A phenylalanine on one strand of a DUF1840 domain-containing protein from Betaproteobacteria sits in the middle of the site we are looking at. That protein is our target, and our binder is a nanobody.

Here is the target: MAALVHFESRIGNLIMFRHHATQLLKIMGLSGEVPSAILPDEISVALSRAREHPSLKDSLKDENKPTNNDNNIDLNTRAKPLFDLLERAKSRNCEVMWR

And here is the starting nanobody: QVQLVESGGGSVQAGGSLRLSCAASGTTLRNYVVGWFRQAPGKEREGVAALMALNGETYYADSVKGRFTVSLDNAKNTVYLQMNSLKPEDTALYYCAAQSIYYDSSSYTGDYRYWGQGTQVTVSA

Structure prediction before any mutation:
Amino acid sequence: MAALVHFESRIGNLIMFRHHATQLLKIMGLSGEVPSAILPDEISVALSRAREHPSLKDSLKDENKPTNNDNNIDLNTRAKPLFDLLERAKSRNCEVMWR
Amino acid sequence: QVQLVESGGGSVQAGGSLRLSCAASGTTLRNYVVGWFRQAPGKEREGVAALMALNGETYYADSVKGRFTVSLDNAKNTVYLQMNSLKPEDTALYYCAAQSIYYDSSSYTGDYRYWGQGTQVTVSA
Repeated sequence: MAALVHFESRIGNLIMFRHHATQLLKIMGLSGEVPSAILPDEISVALSRAREHPSLKDSLKDENKPTNNDNNIDLNTRAKPLFDLLERAKSRNCEVMWR
Repeated sequence: QVQLVESGGGSVQAGGSLRLSCAASGTTLRNYVVGWFRQAPGKEREGVAALMALNGETYYADSVKGRFTVSLDNAKNTVYLQMNSLKPEDTALYYCAAQSIYYDSSSYTGDYRYWGQGTQVTVSA
């Protein structure tokens, strides 16, 4: 089975497919290792790096090209649950761990 | 309480196709990852395919990639596994399993919380 990564924090938990979790972590400037963690004071920089990354920055991509649900799901759509968790963790001064 | 019921198993010759269904009740699958697993006699259960219902993201084991397709019908709250180009090594008891992606740590017990009873797939040479 595809490995799942569990992001865990006092303010919420989230499951993602391992491949996509590590992709997003690397886009945030992290190693992508599992298990690992991010401290609340590191989150702002990580999110800024992700938002500036070419994979996520272009909100105007693929305007006229249909994409398959399975193979071409927009990375911003896949990233939103994790970024929402991280924003909440930052605002509540909580670490987030993943395994 | 979430319940999963598989159906659609059967016997088929190599090269044939089958479509398995996993009907869920007790919740909508919207915030769930749904996985298909299989277990042949004397072997460990293995993951075959999975679907993140929230965004349609899928995963396939290398042994089935290009032959199997997982999909969701939201109106029927049912996940399907379309199995094409079946081989004798695909013979197994197939299970669906579901896990909420926004789980509560106090109630979480493992990777997949809910499991169906399984449906048999037999592929003859």

We number straight along each chain, without an antibody scheme. Every structure and every effect on binding is computed, and none is measured.

The phenylalanine is the target's F17, and the binder surrounds it with V33 from CDR1 and A50, M52, E57 and Y59 from CDR2. E57 also reaches the target's helical residues H20 and R78, while CDR3 lies along the target's strand from N13 to I15. Mutations are always in the binder, and we compare each design with the baseline, the best one so far.

We begin with A50P+L51W+Y103S, which is predicted to reduce binding sharply. No reliable pose emerges. In the baseline, A50 rests on the target's F17 and L51 grazes it, while Y103 lies against H6, N13 and I15 and hydrogen bonds to E8. Serine cannot cover that surface, and proline may distort CDR2, but we cannot separate the causes.

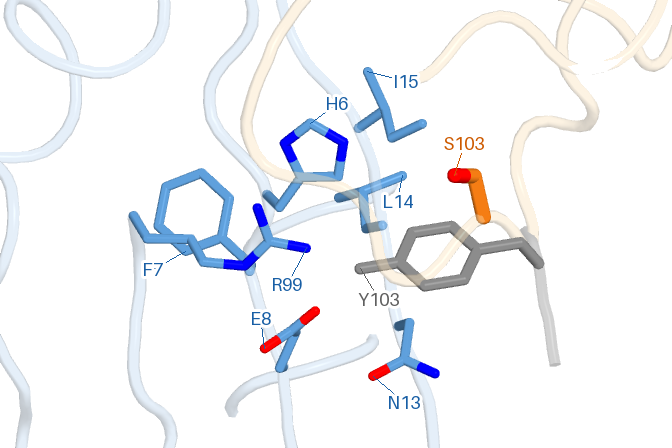
Y103S, laid onto the baseline pose near target H6, E8, N13 and I15, with the old side chain gray, the new one orange and the target's residues blue. Here and below, any dashes link polar atoms that lie close in one sampled model; the description keeps to bonds found in a majority of the models.

G35L+Q99M+S105N likely disfavors complex formation, and strongly. Only Q99 has a real contact to lose, with the target's I15; S105 merely brushes N13. The variant cannot be placed with confidence. Leucine at 35 might crowd the nanobody's own fold, though that is conjecture.

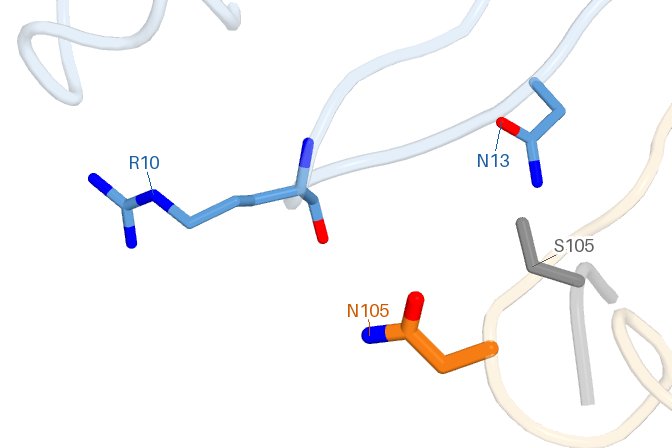
S105N, overlaid on the baseline pose beside target R10 and N13.

With E57F alone, we would expect weaker binding. The phenylalanine still lies against the target's F17, H20 and R78, but the hydrogen bond to H20 and the salt bridge to R78 are gone. We can infer that the carboxylate supplies something packing does not replace.

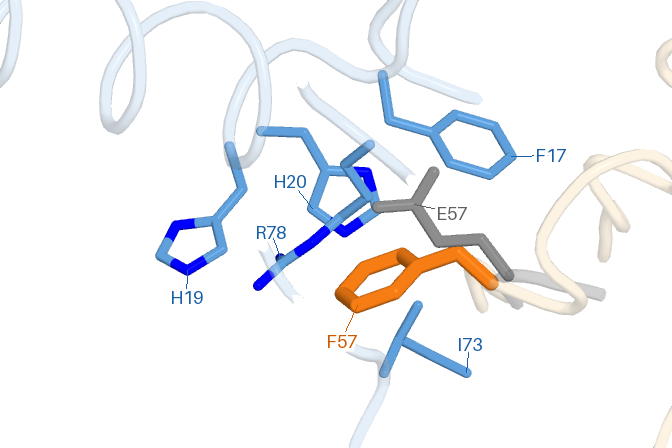
E57F among target F17, H20 and R78.

E57N+I101T+Y108N seems to diminish predicted affinity greatly, and leaves us no trustworthy pose. Asparagine lacks the charge that pairs E57 with the target's R78. Threonine puts a polar group where I101 meets L14 and I15, and Y108 only skims the target's R99. Any of the three could contribute.

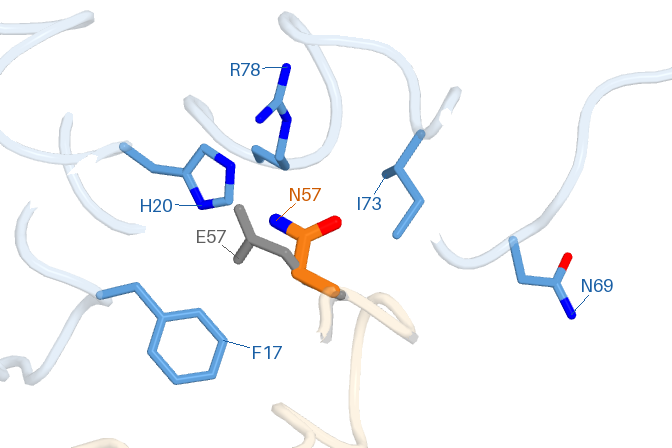
E57N, superimposed on the baseline pose near target F17, H20 and R78.

Set against the baseline, E57L+Q99L+D111S proves far inferior in computed binding. Its placement is uncertain, so we reason from the old contacts. Leucine cannot make the polar bonds of E57, and the other mutations alter Q99 beside the target's I15 and shorten D111, which hydrogen bonds to H6.

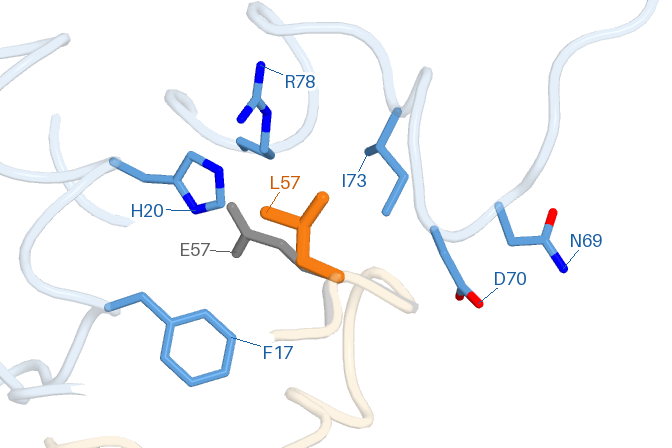
E57L, placed on the baseline pose by target F17, H20 and R78.

M52A is a stronger predicted binder. Methionine touches the target's M16 and F17, and alanine keeps only F17. But the binder's V33 now reaches I15, and Q99 reaches L4 and H6, although F37 leaves M1. Perhaps the smaller side chain lets the neighboring loops settle closer. We carry M52A forward.

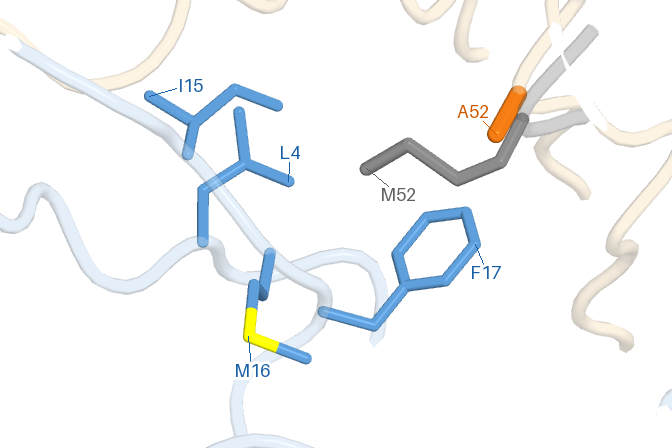
M52A beside target M16 and F17.

What N55F+S105K+Y112F does to modelled binding is improve it. The pose shifts, and position 55, formerly just brushing the target's I73, now sets a ring against M16, H20 and P81, with the binder's L54 joining it on P81. K105 forms a salt bridge with the target's E8. F112 stays on L4 but gives up a hydrogen bond to the backbone of A2. Both the hydrophobic patch and the charge pair are plausible gains, and all three mutations enter the baseline together.

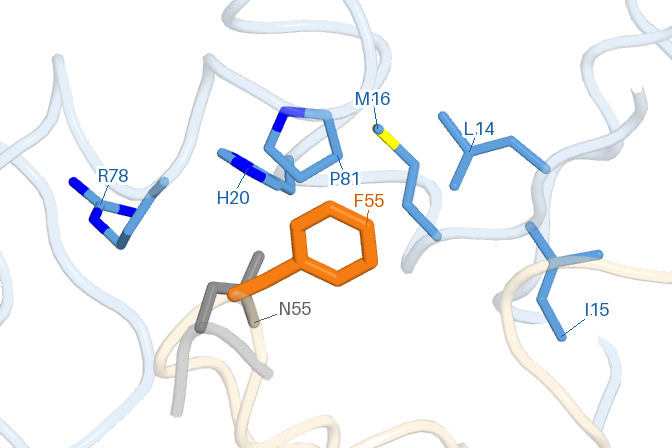
N55F near target M16, H20 and P81, with the old binder laid onto the new pose.

V33F+Y103L+K105Y likely works heavily against complex formation. No dependable pose is found. Tyrosine cannot keep the salt bridge from K105 to the target's E8, and leucine lacks the hydroxyl that Y103 offers the same residue. A ring at 33 may also be too large beside I15 and F17.

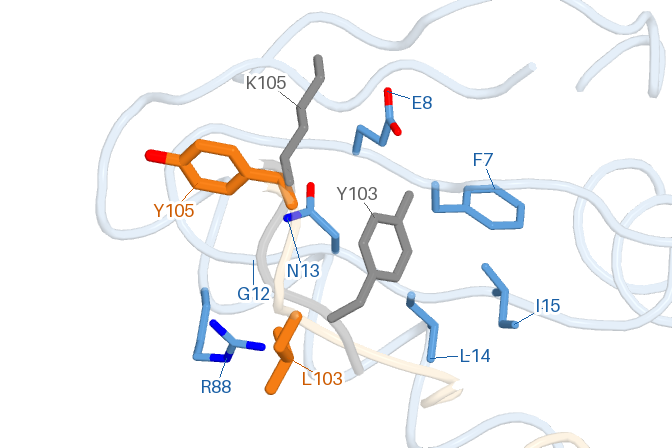
Y103L and K105Y, overlaid on the baseline pose near target E8, N13 and I15.

We would expect E57L+I101Y+D111Y to bind much more weakly. Its position on the target is unresolved. Once more the partner of the target's R78 is removed, and a bulky ring arrives at 101, whose backbone hydrogen bonds to I15. D111 has no steady contact in this baseline.

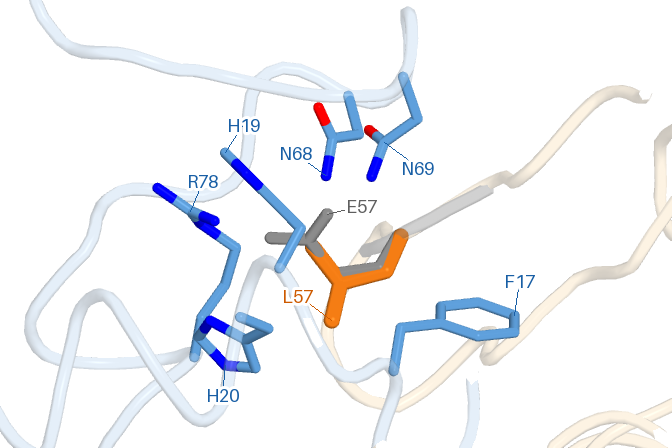
E57L, set onto the baseline pose near target F17, H20 and R78.

A52V+G56F+I101L appears, in the model, to cut affinity severely. Here we do have a pose. V52 still touches the target's F17, F56 hardly meets the target, and L101 keeps the backbone bond to I15 while adding side-chain contact. Elsewhere, despite some new contacts, the binder's V33 loses F17, L54 loses P81 and F55 loses M16. Added bulk may be unseating CDR2.

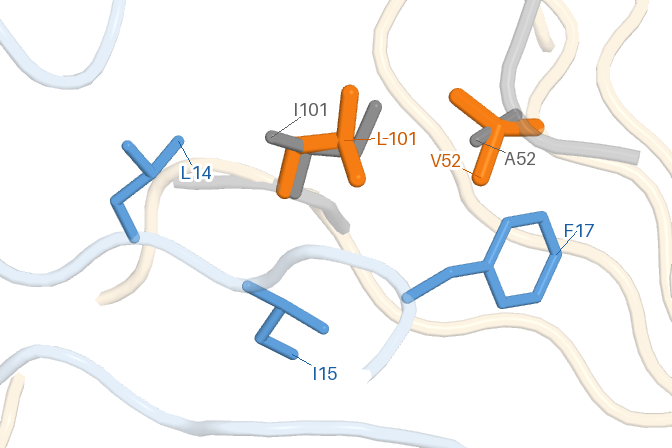
I101L and A52V with target L14, I15 and F17.

When we compare E57Y with the baseline, its predicted binding is far poorer. We get no credible pose, but this is a single mutation, so position 57 is responsible. Like phenylalanine, tyrosine cannot form the salt bridge to the target's R78, and its hydroxyl is apparently no substitute.

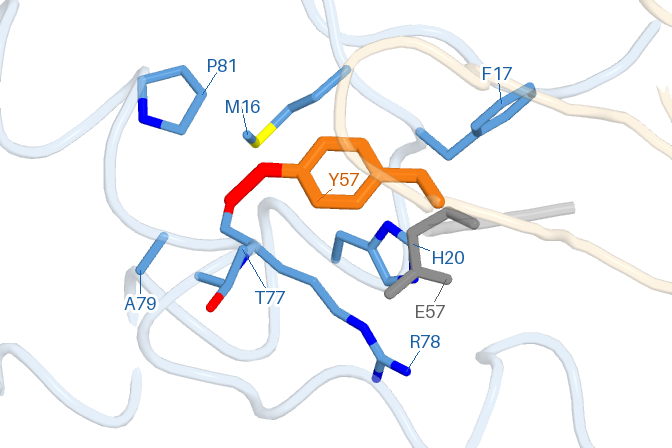
E57Y near target F17, H20 and R78.

L51P+G56R+T58S is a much weaker binder by prediction. It has no convincing pose, and the original residues only skirt the target, so lost contacts explain little. Proline may disturb the binder's strand, and arginine at 56 would bring positive charge near the target's R78.

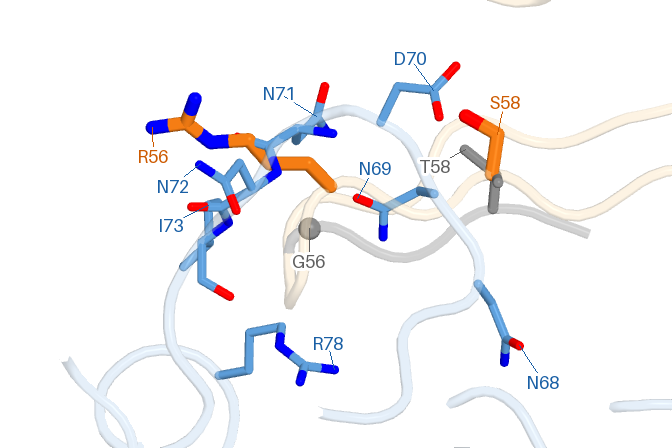
G56R and T58S, superimposed on the baseline pose near target N71, I73 and R78.

The computed effect of A53Y+Y59S+Y103R is to reduce binding steeply. Y53 finds no steady partner. S59 keeps the target's F17 and hydrogen bonds to the backbone of A2, but loses the packing on M1 and A3. R103 still reaches H6 and I15, yet loses the bond to E8 and sits near the target's R99, a like charge. The salt bridge from K105 to E8 also disappears, so the charges here may be poorly matched.

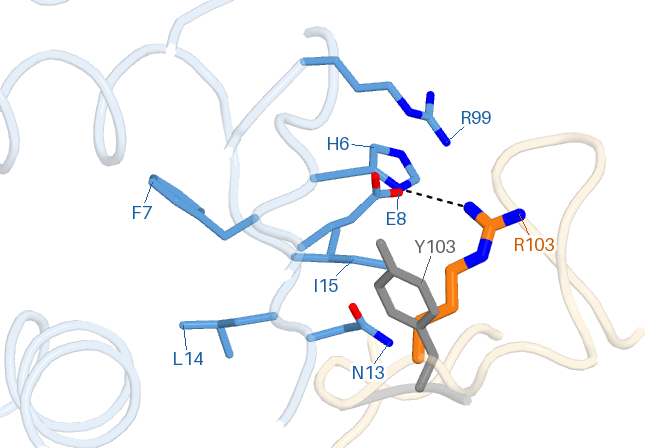
Y103R among target H6, E8, I15 and R99.

A53Y+I101M+Y103F likely disfavors the complex by a wide margin. Phenylalanine keeps the ring at 103 but lacks the hydroxyl for the target's E8. It is tempting to blame that, but we have no firm pose, and the mutations at 53 and beside the target's I15 at 101 come with it.

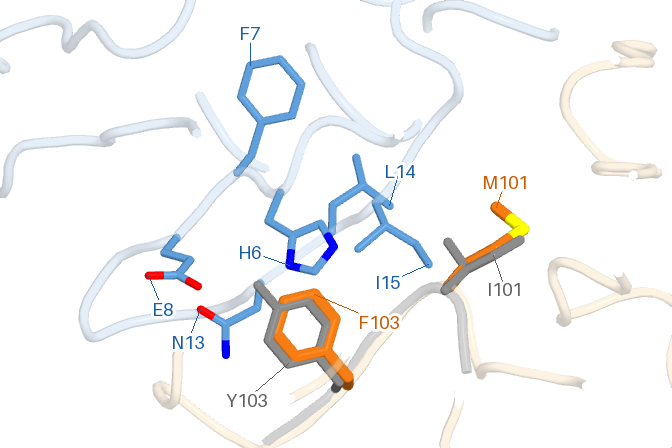
Y103F and I101M near target E8, N13, L14 and I15.

I101R should, by the prediction, bind far less tightly. The backbone bond to the target's I15 survives, but the pose shifts: the binder's L54 leaves P81, and F55 leaves M16 and H20. A long, charged side chain seems to suit this hydrophobic stretch poorly, and notice that the losses show up in another loop.

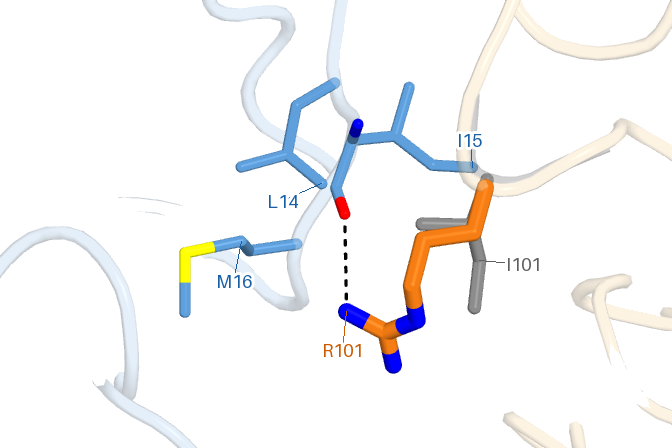
I101R beside target L14, I15 and M16.

N31T+A53E+I101V seems to enhance predicted affinity. Neither T31 nor E53 makes a steady contact, V101 keeps the backbone bond to the target's I15, and E57 actually loses its hydrogen bond to H20. The contacts do not explain this gain. All three mutations join the baseline.

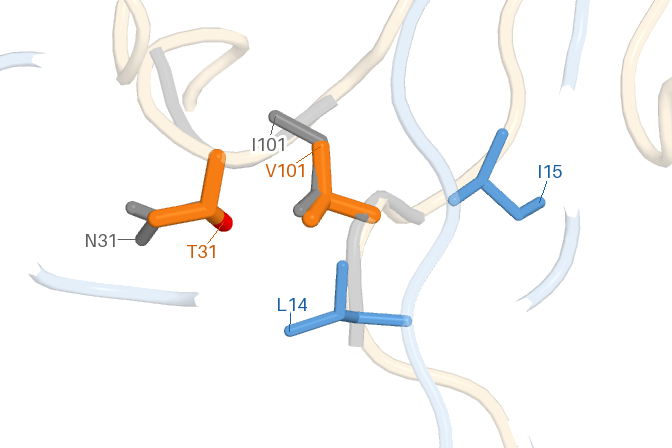
I101V and N31T, with target L14 and I15.

Measured against that baseline in the model, A50M+L51Y+F55Q comes out inferior in predicted binding. M50 keeps the target's M1 and F17, and Y51 remains peripheral. Q55 holds on to M16 and H20 and adds hydrogen bonds to the backbone of I15 and F17, but both it and L54 lose P81. Those bonds may not repay the lost hydrophobic contact, though F55Q is not tested alone.

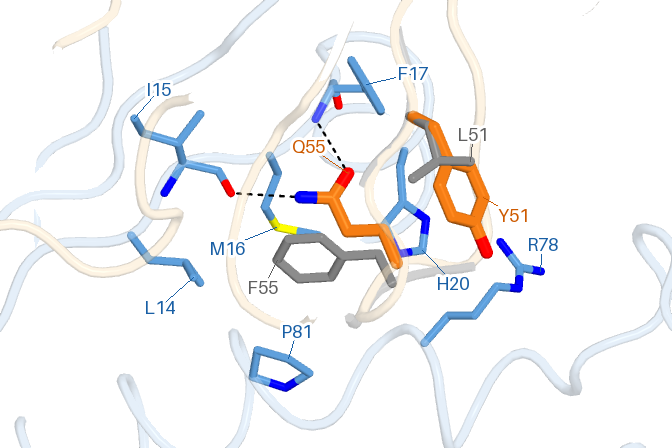
F55Q and L51Y, with target I15, M16, F17, H20 and P81.

Our best design therefore carries N31T+M52A+A53E+N55F+I101V+S105K+Y112F. It is predicted to bind far better than the start, with a confidently modelled interface.

Here is its sequence: QVQLVESGGGSVQAGGSLRLSCAASGTTLRTYVVGWFRQAPGKEREGVAALAELFGETYYADSVKGRFTVSLDNAKNTVYLQMNSLKPEDTALYYCAAQSVYYDKSSYTGDFRYWGQGTQVTVSA

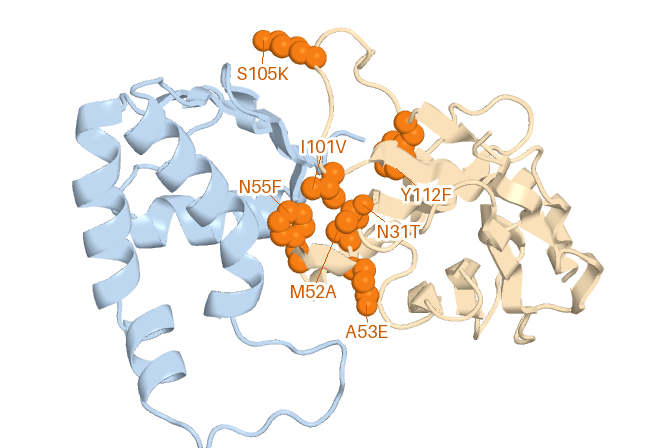
The final complex, with the target pale blue, the binder pale orange and side chains that differ from the start as orange spheres.

So what does this target want? Around its F17, the predictions favor compact side chains at binder positions 33, 50 and 52, with Y59 alongside and F112 nearby on L4. They favor glutamate at 57 facing the target's R78, and hydrophobic cover for M16, H20 and P81 from F55, helped on P81 by L54. Along the target's strand, they favor a compact, branched residue at 101 with its backbone bonded to I15, tyrosine at 103 reaching N13 and E8, lysine at 105 pairing with E8, and Y108 on H6 and I15.

The clearest things to avoid are an aromatic ring in place of E57 and arginine at 101, since each is tested alone. Replacing Y103, or putting proline or extra bulk around 50 to 52 and 56, also accompanies weaker predicted binding, but only in combination with other mutations, so we hold those lessons more loosely.